How does a binder grip a surface of strands and loops where greasy side chains lie among polar ones and exposed backbone? It has to cover the former without stripping water from the latter and leaving them unpaired. That is the problem posed by this site on a glyoxalase/bleomycin resistance protein/dioxygenase from Candidatus Shapirobacteria.

The target sequence: MILLKIYTDSPKKTIDFYQKVFGWEINKWHGPGDTWLIKDKTSYLGALTKPDTQTKNYSDLNFSSTIVVDNYDLVLKKIISSGGHETSPKNEIPGVGIIGKFVDSQGTIFGLVQSA

The starting design, a helical minibinder of 89 residues: SEEEDEEYVEYLLNAVFALIQAKGGENVSVKEIAKIIINAGKYYRFSLKLIRRLIRKVLKLMKENKLLSEKKLKELEKELEKMVKELEQ

The two are predicted to dock like this:
């Protein structure tokens, strides 16, 4: 299972975005470093990390995570109201579902998919 | 351009894999998985070269994450090759 990996220079603002949009539990991991664990109900989804060094290659740190949702239009509204925006139009693909690309409130790219 | 093509391949890879993983892998027929991959590429009017690239990347991720048994992965590879050959006609 591929786990979500979210890298951010602004963890508090990024956590607020994903909690408001997806309702995830995002809690500080108590080991070394600046890492938070991401859960949805009982499921571990991945981690959010503030890197301790500057990097110019954000694509290597922030894979274009794609999040599966039950209601694309509802999540779209939550994204916009939480300071994110669309970077592609909504694409309804026969036999696949609905796919779109977004940025979060801090500029990190992610995707949404709703199953057909 | 090659940069745009790679960006779309990665975008579709992430979406297709997330969807297949969410459906449970072994609970989805080989034909349904193959249709998801092929229809995503066709929707974006991928060339056969790009469809083959998308296929390779999806299969690599499925193997690395053990999403399917080796038997079901081989069946998927066979179904995908069949569907790609049909597109070549």
């Amino acid at each position: 299972m591929i786990l979500l990996k979210i890298y951010t220079d602004s963890p508090k603002k990024t956590i607020d975005f994903y909690q408001k949009v997806f309702g995830w539990e995002i809690n500080k991991w108590h080991g070394p470093g600046d890492t938070w664990l991401i859960k949805d109900k009982t499921s571990y989804l991945g981690a959010l990390t503030k890197p301790d060094t500057q990097t110019k290659n954000y694509s290597d740190l922030n894979f274009s995570s794609t999040i599966v949702v039950d209601n694309y239009d509802l999540v779209l509204k939550k994204i916009i109201s939480s300071g994110g925006h669309e970077t592609s139009p909504k694409n309804e693909i026969p036999g696949v579902g609905i796919i779109g690309k977004f940025v979060d409130s801090q500029g990190t790219i992610f995707g949404l998919v709703q199953s057909a | 351009s090659e940069e745009e093509d790679e960006e779309y391949v990665e975008y579709l890879l992430n979406a297709v894999f997330a969807l297949i993983q969410a459906k449970g892998g072994e609970n989805v027929s080989v034909k349904e998985i193959a249709k998801i991959i092929i229809n995503a590429g066709k929707y974006y009017r991928f060339s056969l070269k790009l469809i083959r690239r998308l296929i390779r990347k999806v299969l690599k991720l499925m193997k690395e994450n053990k999403l399917l048994s080796e038997k079901k992965l081989k069946e998927l590879e066979k179904e995908l090759e069949k569907m790609v050959k049909e597109l070549e006609q």

All structures and binding outcomes here are computed, not measured.

## I36V

I36, on the binder's second helix, rests against the target's V96. Is I36V likely to harm binding?

Yes, it is predicted to be harmful. Valine still touches V96 but, being a carbon smaller, probably covers it less well. The starting design remains the running best.

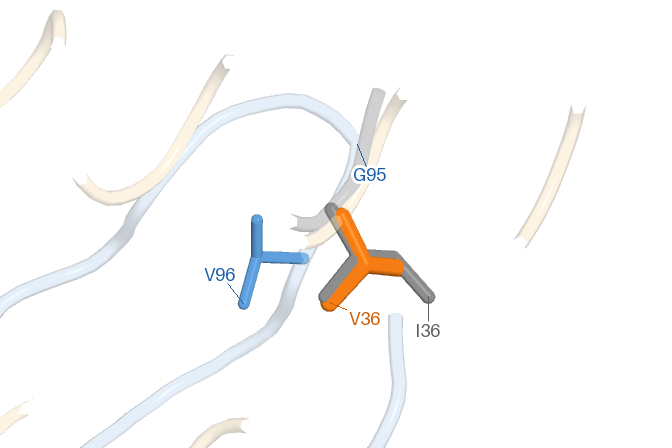
I36V beside the target's G95 and V96, with the old side chain gray, the new one orange and target residues blue. Throughout, dashed lines are the polar contacts of just the one model drawn; the text goes by what most predictions agree on, which may be fewer bonds.

## K23D

K23, on the binder's first helix, hydrogen-bonds to the target's S115. Is K23D enhancing, neutral or detrimental?

Detrimental, in the prediction. Aspartate finds no steady partner, perhaps because it is too short, and the binder shifts. Binder residues Y8, L12 and A15 gain contacts, but the second helix loses packing on the target's V96 and hydrogen bonds to P94 and N91.

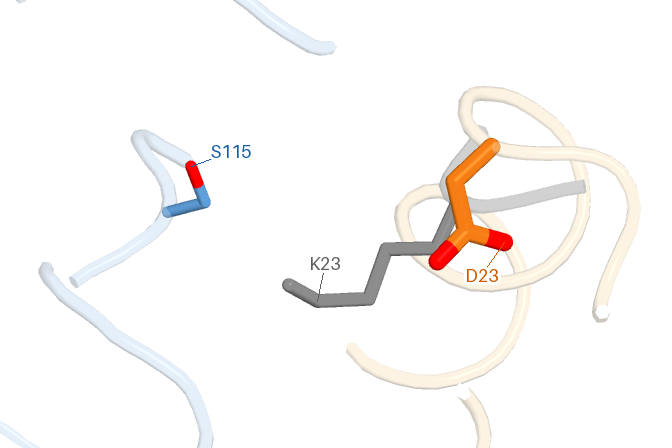
K23D near the target's S115.

## L61F

L61, on the binder's third helix, lies against the target's I2. What does L61F do to binding?

It brings a large predicted reduction. No reliable binding pose emerges, so contacts cannot explain it, though the rigid ring may be too bulky here.

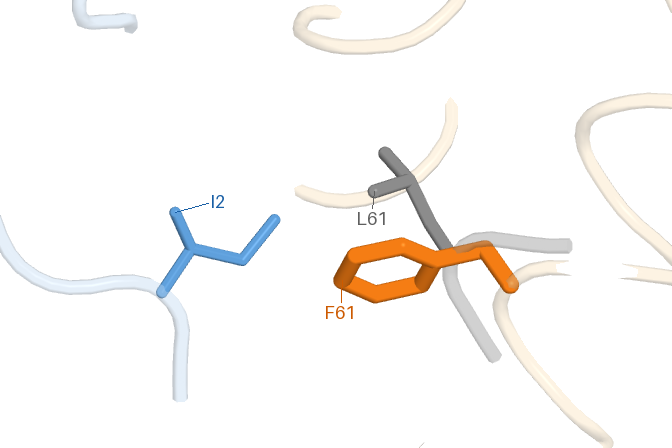
L61F with the target's I2.

## Y43L

Y43, on the binder's second helix, hydrogen-bonds to the target's N91 and lies against N91 and I93. Were the binder to carry Y43L, how would it fare?

Likely far worse than the running best. Its placement on the target becomes uncertain. Leucine has neither the hydroxyl nor the broad ring, and either loss could be responsible.

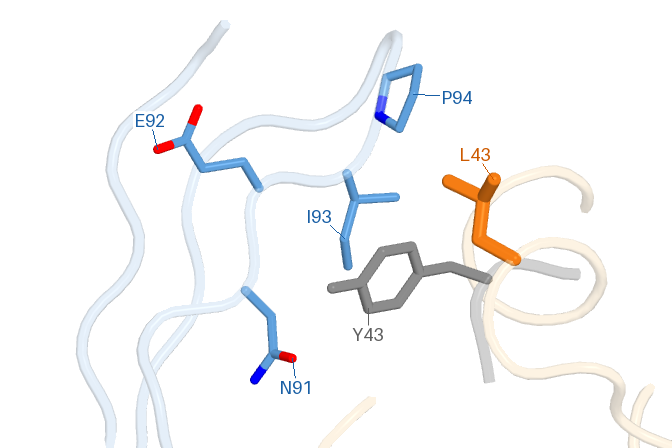
Y43L laid onto the earlier design's pose, by the target's N91, E92, I93 and P94.

## A15F

A15, on the binder's first helix, touches the target's I99. Does A15F sacrifice binding strength?

Yes, predicted strength falls. The ring reaches further, adding the target's T66, G100, K101, G111 and L112, and binder residues Y11 and Y43 gain contacts too. However, the binder's Y11 and N39 lose hydrogen bonds to target backbone, and its L61 leaves the target's I2. The bulk seems to disturb the wider fit.

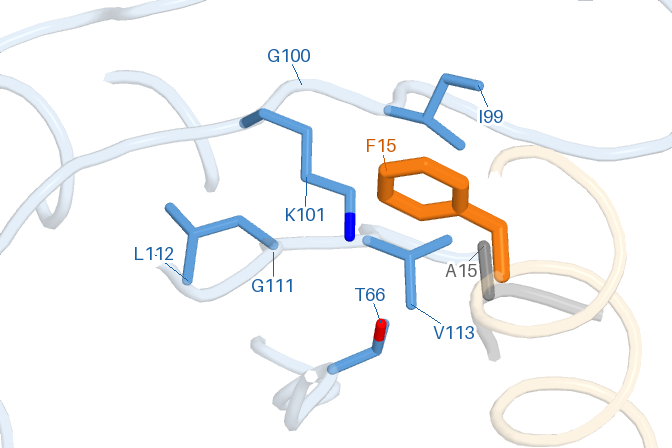
A15F among the target's T66, I99 to K101 and G111 to V113.

## L19A

L19, on the binder's first helix, sits against the target's V96 and S115. Would L19A hurt how the binder sticks?

Yes, it is predicted to hurt badly, leaving no dependable pose. Cutting leucine back to a methyl group probably opens a hollow in the interface.

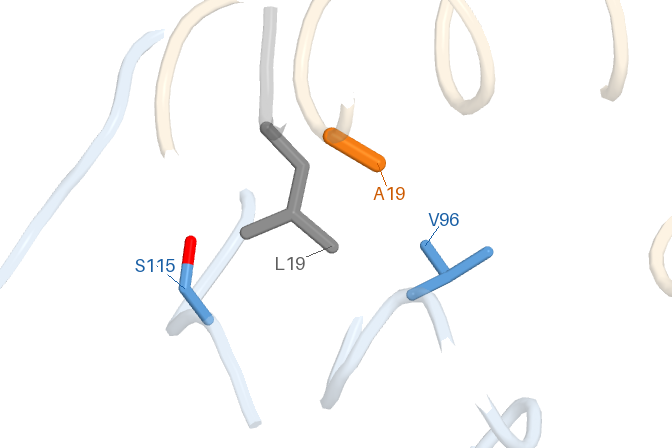
L19A beside the target's V96 and S115.

## A15R

The binder still has A15 against the target's I99. Is A15R likely to be harmful?

Yes, likely very harmful. The complex cannot be modelled with confidence. Since phenylalanine also does worse than alanine, space here appears tight, and burying a charge may add to the cost.

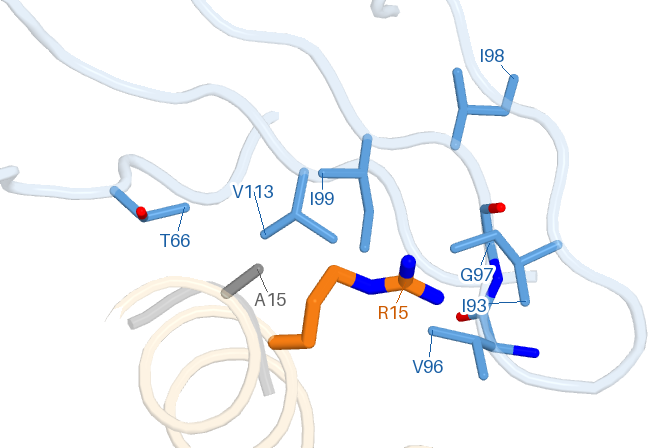
A15R laid onto the earlier design's pose, amid target residues including I93, V96, I99 and V113.

## Y44F

Y44, on the binder's second helix, hydrogen-bonds to the target's N91. Does Y44F enhance affinity, leave it alone or reduce it?

It enhances predicted affinity, and the variant becomes the running best. The hydrogen bond goes, and the ring settles against the target's N91 and I99. This partly greasy spot may suit a bare ring better than a hydroxyl that must shed water.

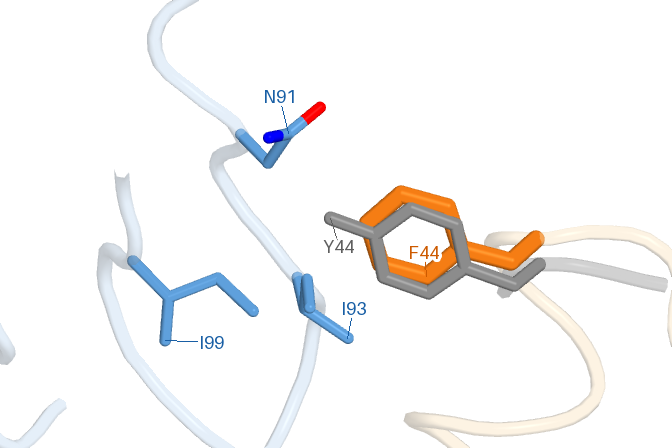
Y44F with the target's N91, I93 and I99.

## Y11D

Y11, on the binder's first helix, lies across the target's I99, G100 and K101 and hydrogen-bonds to the G100 backbone. What is the outcome of Y11D?

A reduction in computed binding. Aspartate forms a salt bridge with K101 but gives up I99 and G100. The binder's F44 gains the target's I93, while its L19 loses the target's V96. A charge pair apparently cannot make up for tyrosine's breadth and backbone bond.

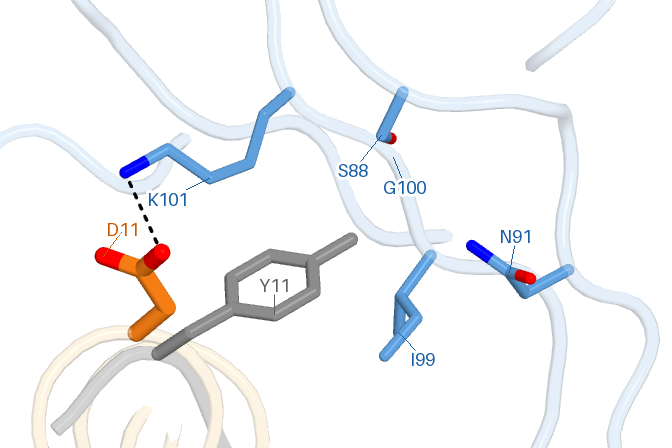
Y11D near the target's S88, N91 and I99 to K101.

## I36M

The binder's I36 still leans on the target's V96. With I36M, how would it compare with the running best?

Likely better, and the replacement is carried forward alongside Y44F. The partner is still V96, so the contacts offer no clear reason. Given valine's poorer showing, a longer, more flexible chain may fit around V96 more closely.

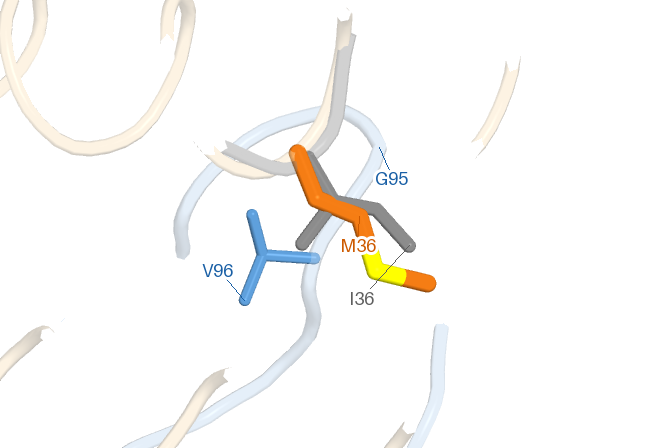
I36M beside the target's G95 and V96.

## A22S

A22, on the binder's first helix, meets the target's V68. Does A22S cost binding strength?

No, predicted strength is preserved, though the variant is not kept. Serine still meets V68, and its hydroxyl seems to add little. The binder's F44 touches the target's I99 here, a contact that comes and goes between models.

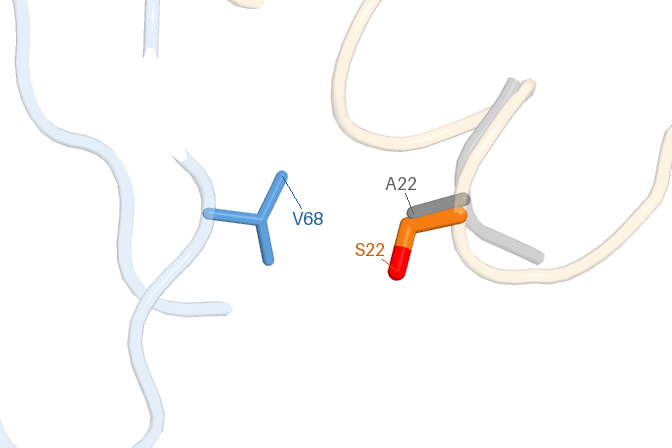
A22S with the target's V68.

## N14R

N14, on the binder's first helix, only grazes the target's F63 and T66. Would N14R hurt the binder's hold?

No, it likely has no real effect, and N14 stays. Arginine lies against F63, but that gain may be offset by the cost of restraining a long side chain.

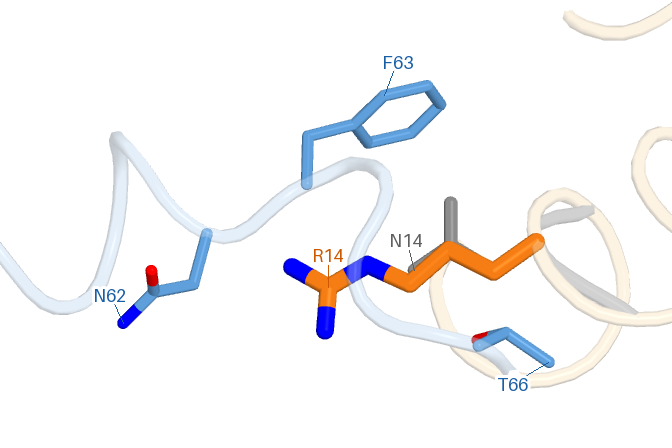
N14R near the target's N62, F63 and T66.

## F17A

F17, on the binder's first helix, presses on the target's I2. Is F17A likely to harm binding?

No, it is likely beneficial, and it joins the running best. Alanine hardly reaches I2, but the binder's N65 now touches the target's M1 and forms a backbone-to-backbone hydrogen bond with it. Removing the ring may let the target's N-terminus settle against the third helix.

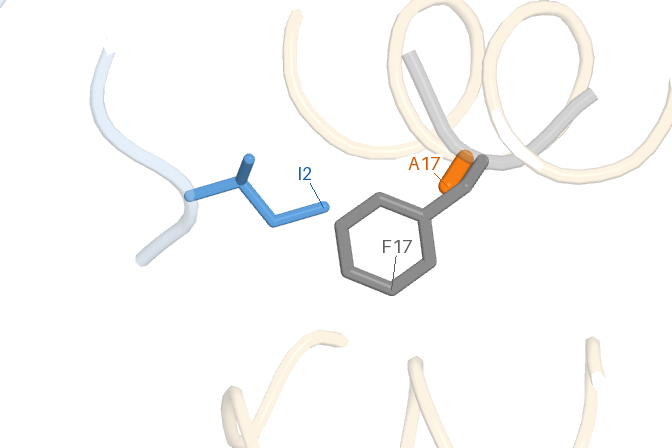
F17A beside the target's I2.

## A22R

The binder's A22 remains against the target's V68. Would A22R count as enhancing, neutral or detrimental?

Neutral, as modelled, so alanine stays. Arginine keeps the V68 contact and adds a hydrogen bond to its backbone. With serine also tolerated, this position probably opens toward solvent, where such a bond earns little.

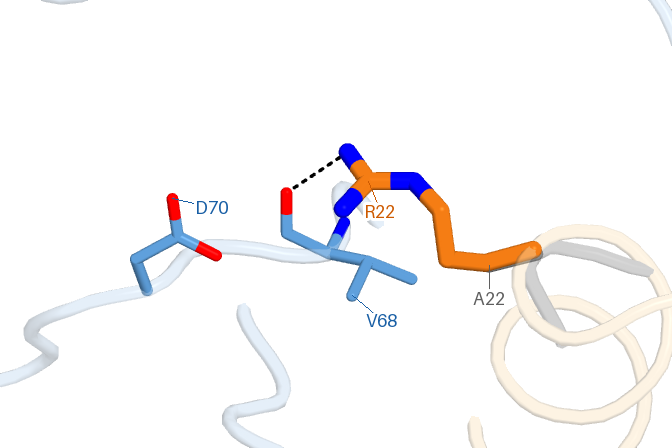
A22R with the target's V68 and D70.

## E10N

E10, on the binder's first helix, rests on the target's F63. What comes of E10N?

No meaningful shift in predicted binding, and the running best stands. Asparagine also rests on F63, and a salt bridge appears between the binder's E7 and the target's K101. The charge at position 10 seems dispensable.

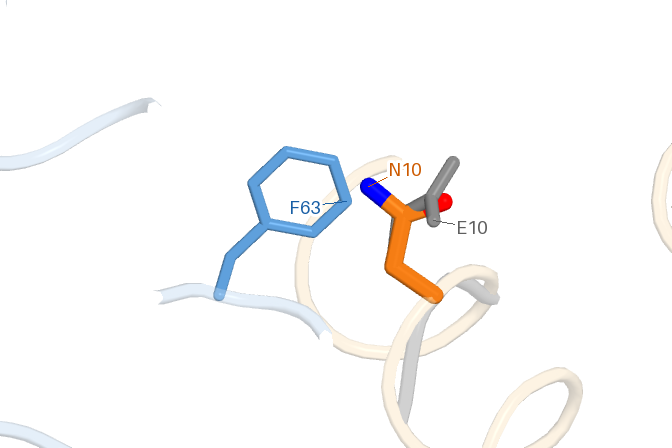
E10N near the target's F63.

## Q21E

Q21, on the binder's first helix, touches the target's M1 and I2 and hydrogen-bonds to the I2 backbone. How would a binder carrying Q21E fare?

Likely worse than the running best, so Q21 stays. Glutamate keeps those contacts, although the binder's L61 parts from I2. The penalty may come from partly burying a charge, or from losing the amide's ability to donate a hydrogen bond.

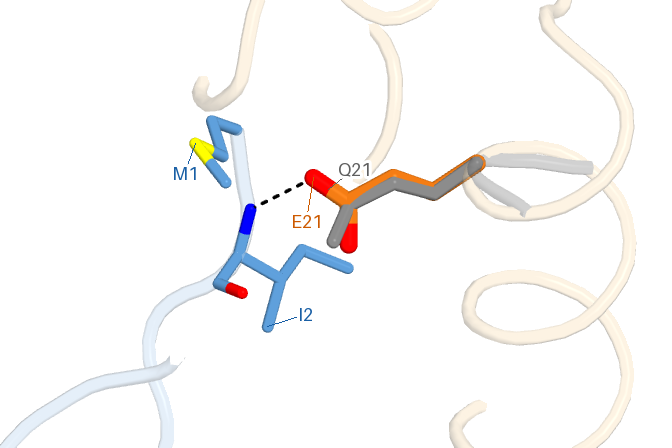
Q21E beside the target's M1 and I2.

## The resulting design

The best design overall carries F17A+I36M+Y44F. It is predicted to bind far better than the start, with a confidently modelled interface.

Its sequence: SEEEDEEYVEYLLNAVAALIQAKGGENVSVKEIAKMIINAGKYFRFSLKLIRRLIRKVLKLMKENKLLSEKKLKELEKELEKMVKELEQ

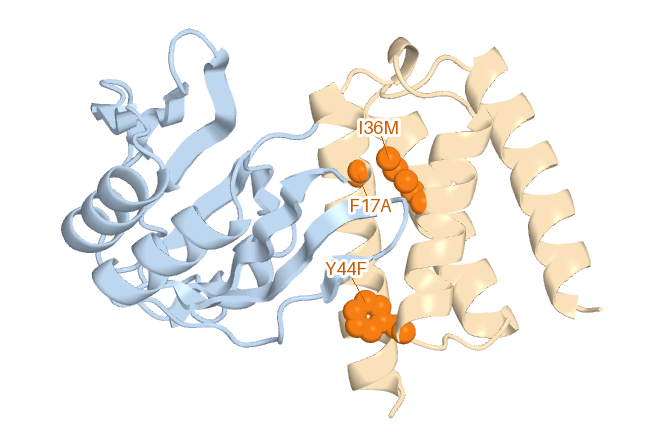
The whole final complex, with the target pale blue, the binder pale orange and the side chains of F17A+I36M+Y44F as orange spheres.

## What does this target want from a binder?

On the binder's first helix, the predictions favor tyrosine at 11 across the target's I99 to K101, a small alanine at 15 and a substantial hydrophobic side chain at 19. They also favor neutral glutamine at 21 for the target's I2 backbone and lysine at 23 for its S115.

On the second helix, they favor methionine at 36 against the target's V96, and two rings by its N91: tyrosine at 43 and phenylalanine at 44. Around the target's N-terminus, they prefer alanine at binder position 17 and leucine at 61, with N65 pairing through its backbone. Binder positions 10, 14 and 22 tolerate the replacements tried without benefiting.

They argue against bulk at 15, phenylalanine at 17 or 61, smaller side chains at 19, 36 or 43, and acidic ones at 11, 21 or 23. A new contact alone does not ensure better predicted binding, since the surrounding fit appears to matter as well.